Point mutations in a nanobody modelled against a bacterial MIP18 family-like protein

The target was a bacterial MIP18 family-like domain-containing protein, with the sequence: MLSESEVYDALRGVEDPEAGMSIVDLGLVYGVDVTPTRIHVRMTMTSPACPVAPYIVEESVAAIRTAAPGVPDVDVELVWDPPWTPERMSAAARERFGWGGESV

The starting binder was a nanobody, numbered here sequentially along its chain: AVQLQASGGGFVQPGGSLRLSCAASGFGYVIWTTGWFRQAPGKEREFVSAILVGSGSSYYADSVKGRFTISRDNSKNTVYLQMNSLRAEDTATYYCAAKSSVSTRVDLQETYDYWGQGTQVTVSS

The predicted pose of the binder on its target:
């Protein structure tokens, strides 16, 4: 059975093509629930009008299927509450976009 | 909120064709999966077909493969089910449904958040 940590590792391979970085580093993944028969991911986008959303959602399903081929039910759900903010990005992602007013 | 309008049902002889439409309306939300389900009198509702908005990947129940084709018109936010070579056992109320997720189990009706009113398809000689 794949752990939640291993699901996050698979999702790190999925990038937002406009930002050029992992959806995990962007803070788009709100939660992962794993059972022997189901993996359920709750994720969001940087805005409701994100043009790459269909790509990201379908690539996320594919990445998890590759990592957990024995799990019959993989479901990636878009959620909008709470709204995404830049503060959800990892420290590494913030460094690449420039640390707000105090850094580069 | 998302609202779905199913249409296109009717009477047809065995071997005939019908095209069902599922028009989605509602602002601010994106439908990622649209599916068709059907229910004959005295039977459980069953999966017919589904389409993913991203890739356009299409899925079919074994009983309709080769006879039905699902497609989507992005400009009108409408999903179509072309039903050819209709048989008496295709007689049912057809429902379109939608969800804001993509999953490997497009056939699980309990995962669909939005449901249209049904449209009746009757195949009889």
């Amino acid at each position: 059975m794949l752990s939640e940590s291993e699901v996050y590792d698979a999702l790190r391979g999925v990038e937002d093509p406009e930002a050029g970085m992992s959806i995990v580093d962007l803070g788009l993944v709100y939660g992962v629930d794993v059972t022997p028969t189901r993996i359920h991911v709750r994720m969001t986008m940087t805005s409701p009008a994100c043009p790459v959303a269909p790509y990201i959602v379908e690539e996320s399903v594919a990445a998890i299927r590759t990592a957990a081929p024995g799990v019959p039910d993989v479901d990636v759900e878009l959620v909008w509450d709470p709204p995404w903010t830049p503060e959800r990005m990892s420290a590494a992602a913030r460094e690449r976009f420039g640390w707000g007013g105090e850094s580069v | 909120a998302v609202q779905l309008q199913a249409s296109g049902g009717g009477f047809v002889q065995p071997g005939g064709s019908l095209r069902l439409s599922c028009a989605a309306s509602g602002f601010g939300y994106v439908i990622w999966t649209t599916g068709w389900f059907r229910q004959a009198p005295g039977k459980e509702r069953e999966f017919v077909s589904a389409i993913l908005v991203g890739s356009g990947s299409s899925y079919y129940a074994d009983s309709v493969k080769g006879r039905f084709t699902i497609s989507r018109d992005n400009s009108k936010n409408t999903v179509y089910l072309q039903m050819n070579s209709l048989r008496a056992e295709d007689t049912a109320t057809y429902y379109c449904a939608a969800k804001s997720s993509v999953s490997t189990r497009v056939d699980l009706q309990e995962t669909y958040d939005y449901w249209g009113q049904g449209t009746q398809v009757t195949v009889s000689s």

All structures and outcomes were computed rather than measured, with each variant judged by the score of its predicted interface.

The first variant carried L52Y in CDR2 of the nanobody, and computed binding went down. The leucine had rested against E58 on a target helix, whereas with tyrosine the binder could not be placed reliably. The aromatic ring may have been too large for the space beside the helix. The starting design remained the parent sequence, the best so far and the basis for the next mutation.

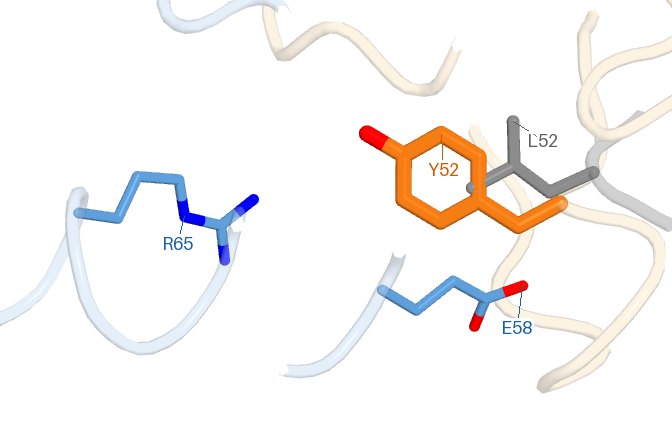
Binder mutation L52Y, with the old side chain in gray, the new one in orange and target residues E58 and R65 in blue. Here and below, any dashes link polar atoms that lie close in one sampled model; only those that persist from model to model count as bonds in the text.

V30S, in CDR1, left computed binding essentially unchanged. Neither valine nor serine made a lasting contact with the target, which probably explained why a polar side chain could replace a hydrophobic one to so little effect. The mutation was not retained.

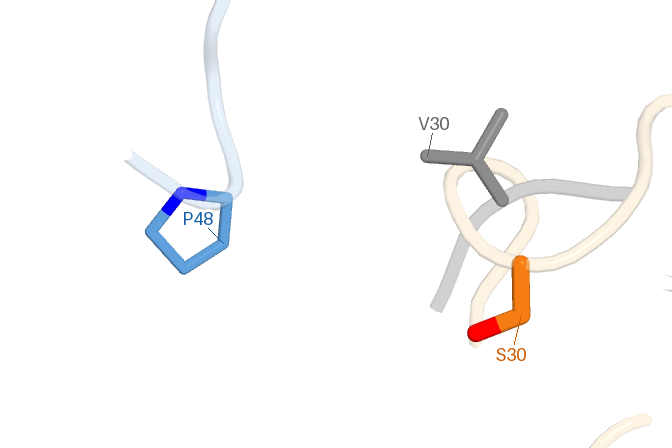
Binder mutation V30S, shown with target residue P48.

In CDR3, S101K was inferior to the parent sequence by the score. The serine had formed a hydrogen bond to target D75 and lain against target E77, both on one strand. A lysine might have been expected to suit these acidic neighbours, but the variant had no dependable predicted complex, suggesting that a long, charged chain could not substitute for the short hydroxyl.

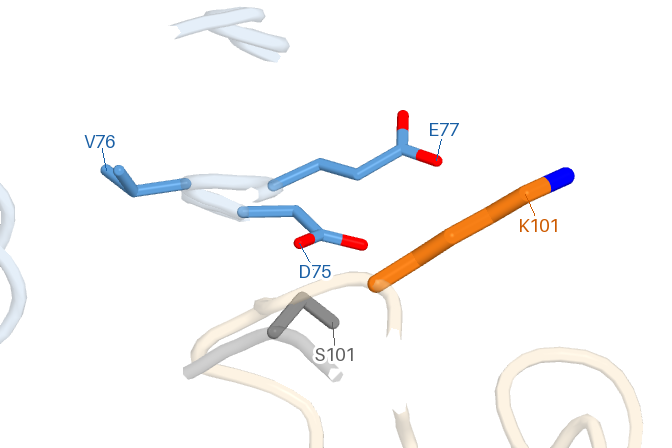
The S101K variant laid onto the parent pose, beside target D75, V76 and E77.

Computed binding also fell with S103H, two residues further along CDR3. Serine had sat against target D75, and with histidine the position of the binder became uncertain. An imidazole ring plausibly needed more room than this close approach to the strand allowed.

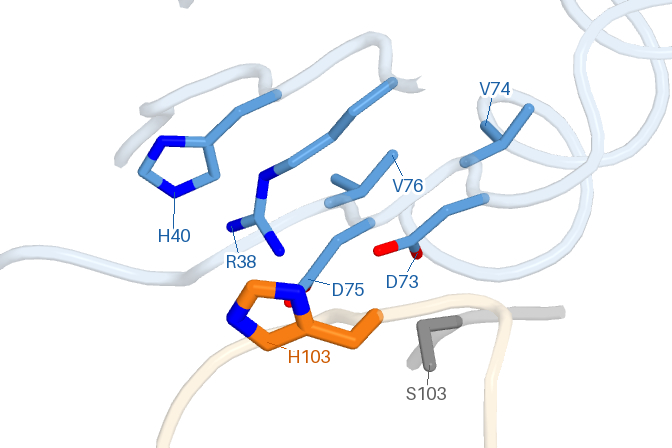
The S103H variant superimposed on the parent pose, with target R38, H40 and D73 to V76.

The S101D variant scored below the parent sequence. In place of the serine that bonded to target D75, it put a carboxylate near both that residue and target E77, and no clear binding mode emerged. Charge repulsion may have contributed, but since lysine had also lowered the score, loss of the small, neutral hydrogen-bonding group was the simpler common explanation.

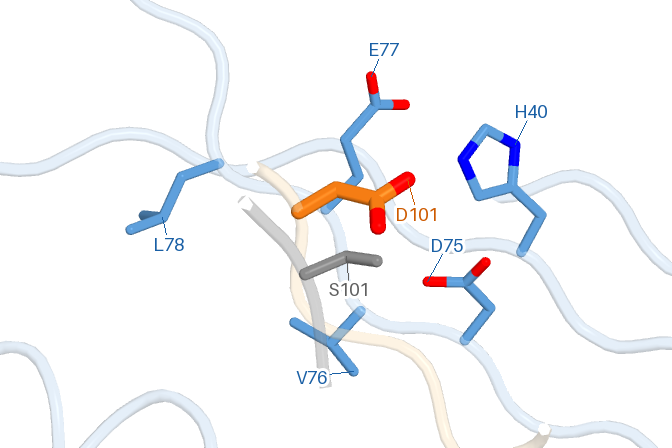
The S101D variant overlaid on the parent pose, with target H40 and D75 to L78.

With S103Y, computed binding went down. The serine's contact with target D75 gave way to a complex too uncertain to interpret. Tyrosine preserved a hydroxyl but carried it at the end of a large ring, so the result, like that for histidine, pointed to limited space.

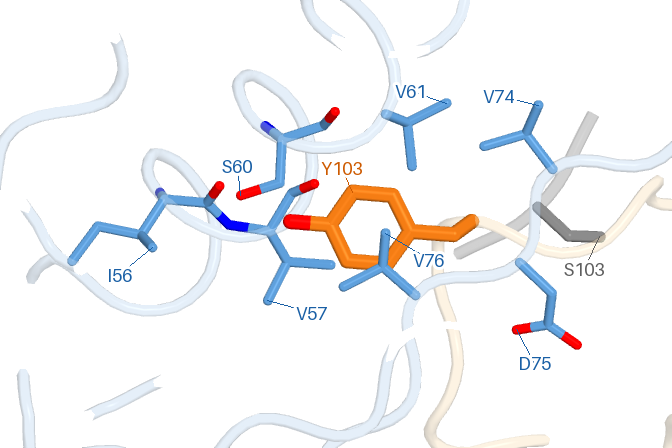
The S103Y variant laid onto the parent pose, with target residues including V57, V61 and D75.

T104W, also in CDR3, proved inferior by the score. The threonine had leaned on target R65, hydrogen-bonded to the backbone of target P72 and V74, and paired its own backbone with that of V74. With tryptophan, the binder found no well-defined placement. The bulky indole was unlikely to reproduce the short-range polar contacts of a threonine hydroxyl.

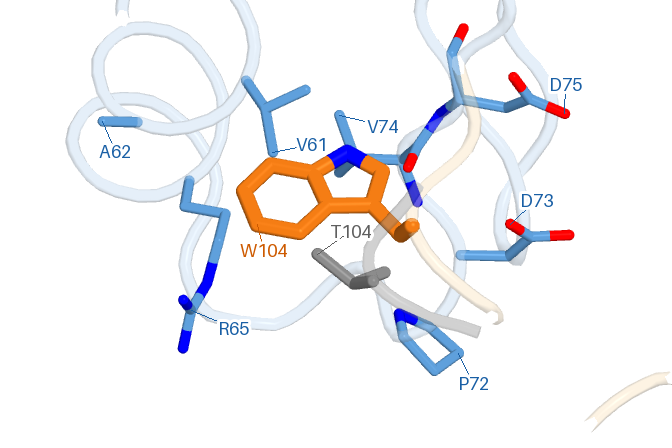
The T104W variant superimposed on the parent pose, with target residues including R65, P72 and V74.

The CDR3 mutation S100L lowered computed binding. Binder S100 had shared a backbone hydrogen bond with target L78, and the leucine variant could not be positioned with any certainty. Because leucine offered the same backbone groups, that bond did not by itself explain the result; the larger side chain may have disturbed the local shape of the loop.

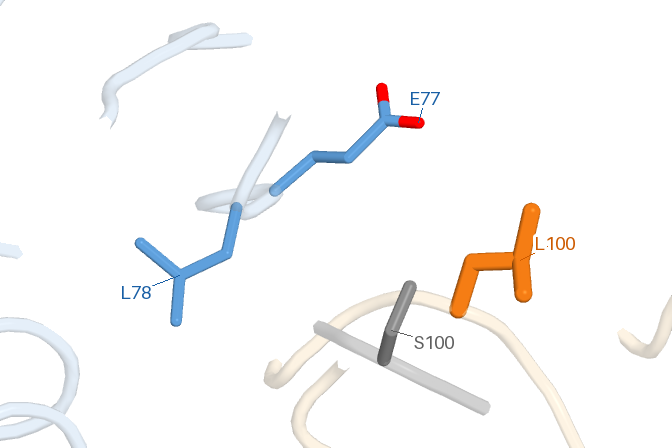
Binder mutation S100L beside target E77 and L78.

S103V gave a lower score than the parent sequence. Valine was a much smaller replacement than histidine or tyrosine for the serine touching target D75, yet it too left the binding mode unresolved. Together, the three variants suggested that this position needed a very small side chain, and perhaps a polar one.

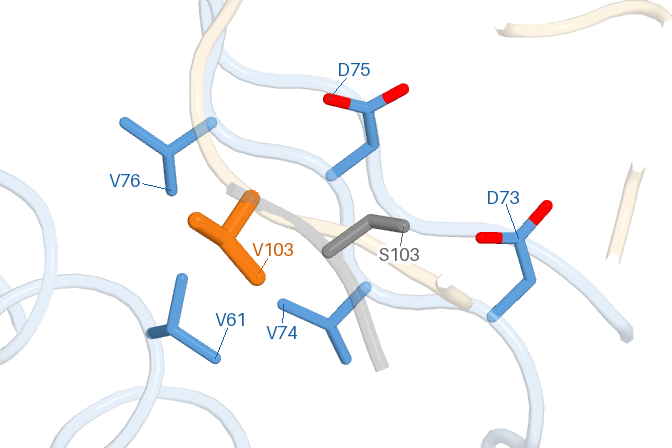
The S103V variant overlaid on the parent pose, with target V61 and D73 to V76.

In CDR2, V53H brought computed binding down. The valine had only grazed target E58, but the histidine variant yielded no trustworthy complex. So marginal a contact did not account for the loss, and an effect on the conformation of CDR2 was one possibility.

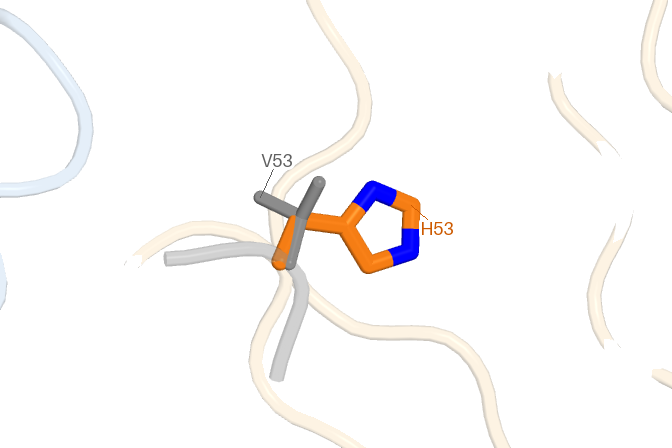
Binder mutation V53H, with no target residue near enough to be drawn.

The V102M variant, altered in CDR3, was inferior by the score. Valine had joined two parts of the target, its side chain lying against V57, E58 and V61 on the helix while its backbone bonded to V76 on the strand. No reliable arrangement was predicted with methionine. Hydrophobicity alone therefore seemed insufficient, and the compact, branched shape of valine, which also favors extended backbones, probably mattered.

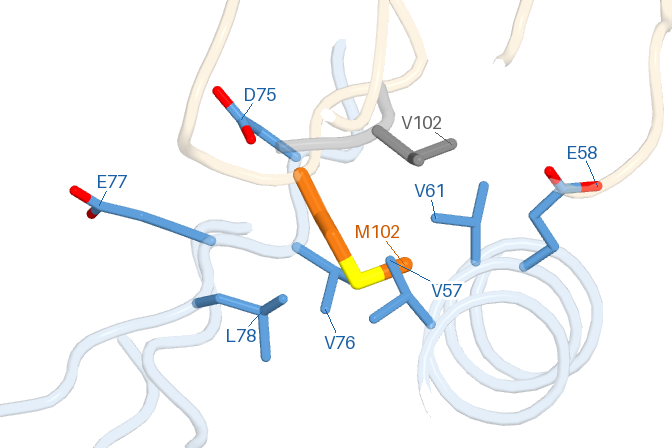
The V102M variant laid onto the parent pose, with target V57, E58, V61 and D75 to L78.

D113K reversed a charge late in CDR3, and computed binding went up. The aspartate had made no persistent contact, whereas the lysine formed a salt bridge with target E77. Elsewhere, binder V102 lost its contact with target E58. A positive charge within reach of the acidic strand appeared to outweigh that loss, and this variant became the parent sequence.

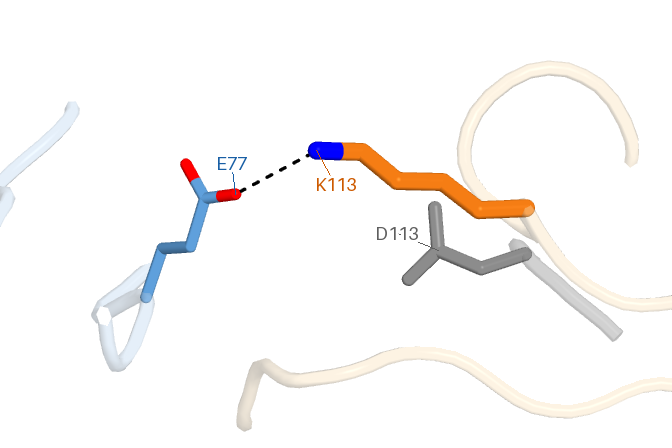
Binder mutation D113K, shown with target E77.

On the new parent sequence, T104H sent computed binding sharply down. Threonine had supplied hydrogen bonds to the backbone of target P72 and V74 and a contact with target R65, while histidine left the placement of the binder in doubt. Both histidine and tryptophan could donate a hydrogen bond, so the size and exact reach of threonine were probably what counted.

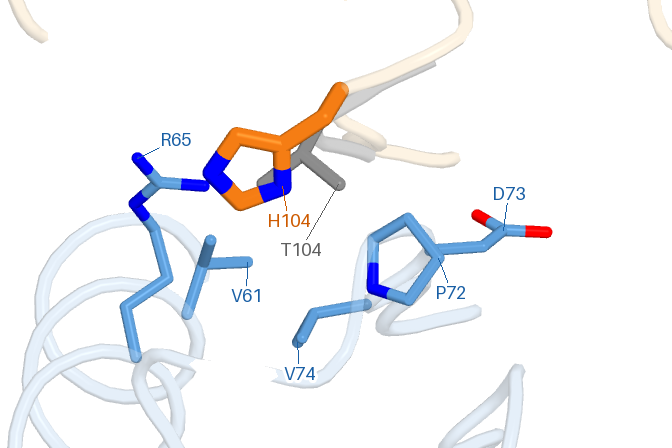
Binder mutation T104H among target V61, R65, P72, D73 and V74.

R105A, at the next CDR3 position, was far inferior by the score. The arginine had lain against target D73, and trimming it to a methyl group left no convincing model of the complex. Although no salt bridge had been identified, the loss may have reflected both a smaller contact surface and the removal of a positive charge beside an acidic strand.

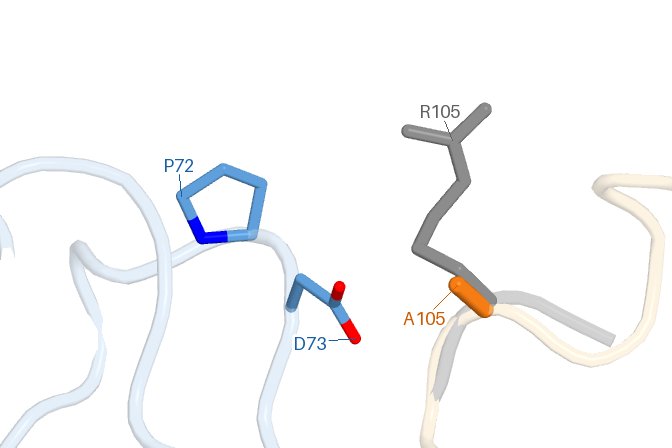
Binder mutation R105A beside target P72 and D73.

Computed binding rose with G28T in CDR1. Neither glycine nor threonine touched the target consistently, so the contacts offered no explanation. Replacing a flexible glycine might have restricted the loop to a more suitable shape, though this remained conjecture. G28T joined D113K in the parent sequence.

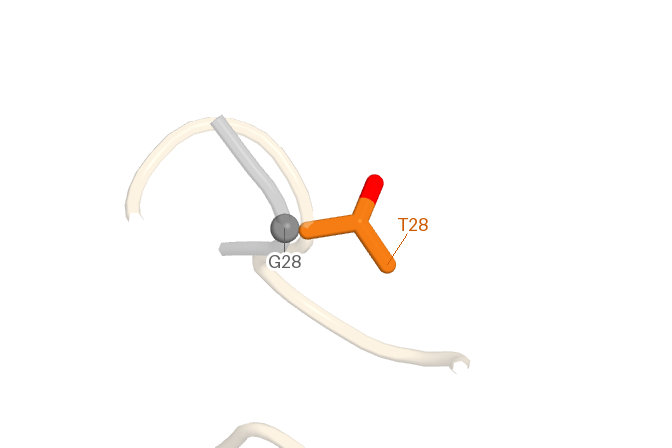
Binder mutation G28T, with no target residue close enough to appear.

Against this double mutant, S100H scored far lower. The backbone hydrogen bond to target L78 was present with either serine or histidine, so no lost contact at this position accounted for the drop. The ring may have been awkward to accommodate where CDR3 ran close to the target strand.

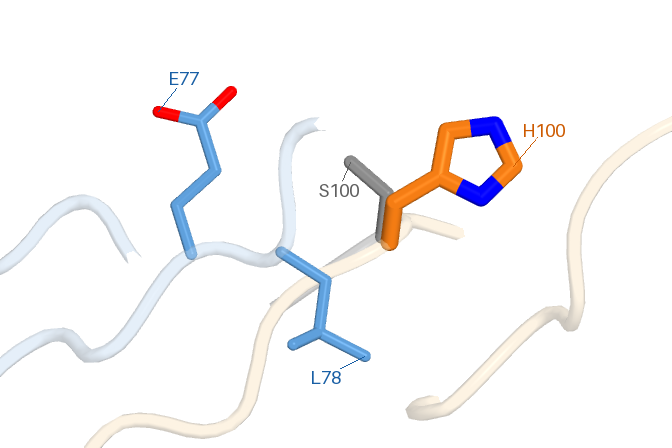
Binder mutation S100H, shown with target E77 and L78.

S100L was then tested again, now alongside G28T and D113K, and computed binding went down. This time the complex was well enough defined to show that leucine kept the serine's backbone bond to target L78. All three variants at position 100 were consistent with a preference for a small side chain, even though the contact was made through the main chain.

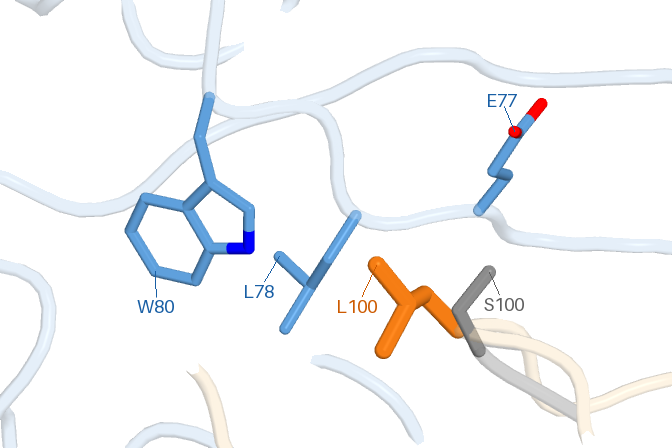
Binder mutation S100L with target E77, L78 and W80.

The CDR3 variant L108G was inferior to the parent sequence by the score. Leucine had only brushed target D73, and glycine made no regular contact at all. That small difference hardly explained the result; the leucine may instead have supported the loop, or glycine may have made it too flexible.

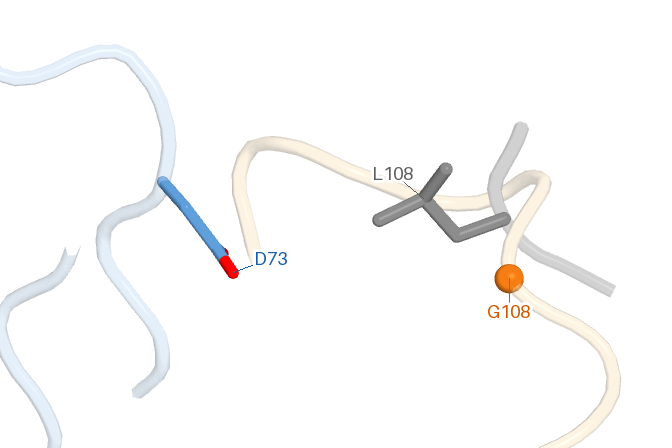
Binder mutation L108G, shown with target D73.

With W32L in CDR1, computed binding went up by a large margin. Tryptophan had contacted target A53, P54 and L78, and leucine kept the latter two while exchanging A53 for target V57. Contacts also appeared between binder Y29 and target A49, and between binder V53 and target P54. The smaller aliphatic side chain seemed to fit this hydrophobic patch better, letting its neighbours settle against the target. The mutation was carried forward.

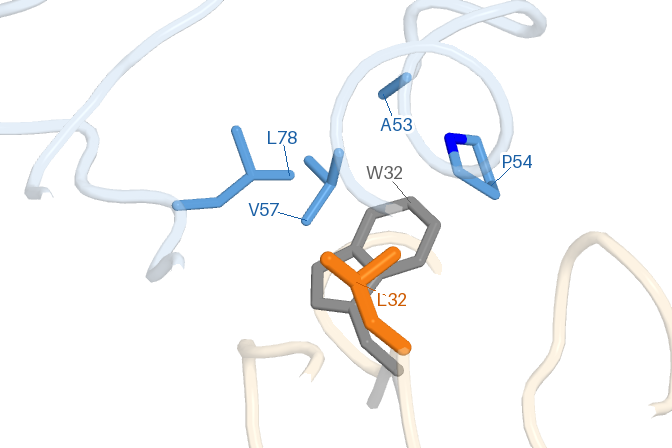
Binder mutation W32L among target A53, P54, V57 and L78.

The best design overall combined G28T, W32L and D113K. It was far superior to the starting nanobody by the score, its interface was predicted with confidence, and its sequence was: AVQLQASGGGFVQPGGSLRLSCAASGFTYVILTTGWFRQAPGKEREFVSAILVGSGSSYYADSVKGRFTISRDNSKNTVYLQMNSLRAEDTATYYCAAKSSVSTRVDLQETYKYWGQGTQVTVSS

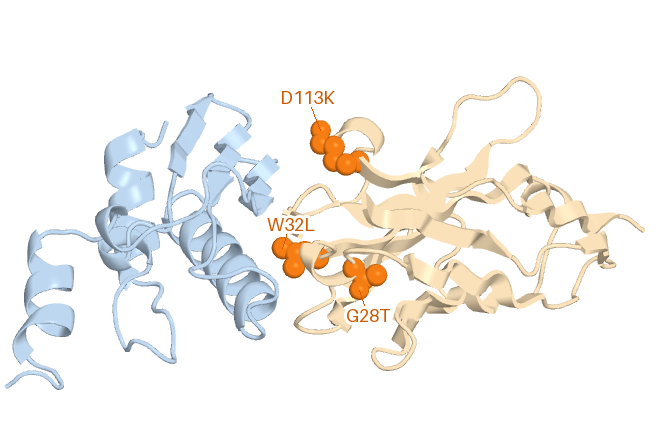
The whole final complex, with the target in pale blue, the binder in pale orange and the side chains introduced by G28T, W32L and D113K as orange spheres.

Taken together, the predictions favored a binder whose CDR3 ran along the target strand from D73 to L78, with binder S100, V102 and T104 forming backbone hydrogen bonds to target L78, V76 and V74, respectively. Among the residues compared, this segment did best with serine at 100, 101 and 103, a compact hydrophobic valine at 102 facing the helix, and threonine at 104 to bond with the target backbone. Positive side chains were preferred at binder positions 105 and 113, plausibly because the strand was acidic, although the salt bridge from K113 to target E77 was not among the contacts of the final model.

Beside the strand, the predictions favored leucine over tryptophan at binder position 32, against target P54, V57 and L78, with binder Y29 covering target P48 and A49. CDR2 held the helix, with binder V53 on target P54, binder L52 against target E58, and binder G54 and S55 hydrogen-bonded to that same glutamate. Threonine at binder position 28 and leucine at 108 were each preferred to glycine despite little or no direct contact. The changes to avoid, by predicted binding, were larger side chains anywhere from binder position 100 to 104, either charge at 101, aromatic rings at 52 or 53, and truncation of R105 or L108.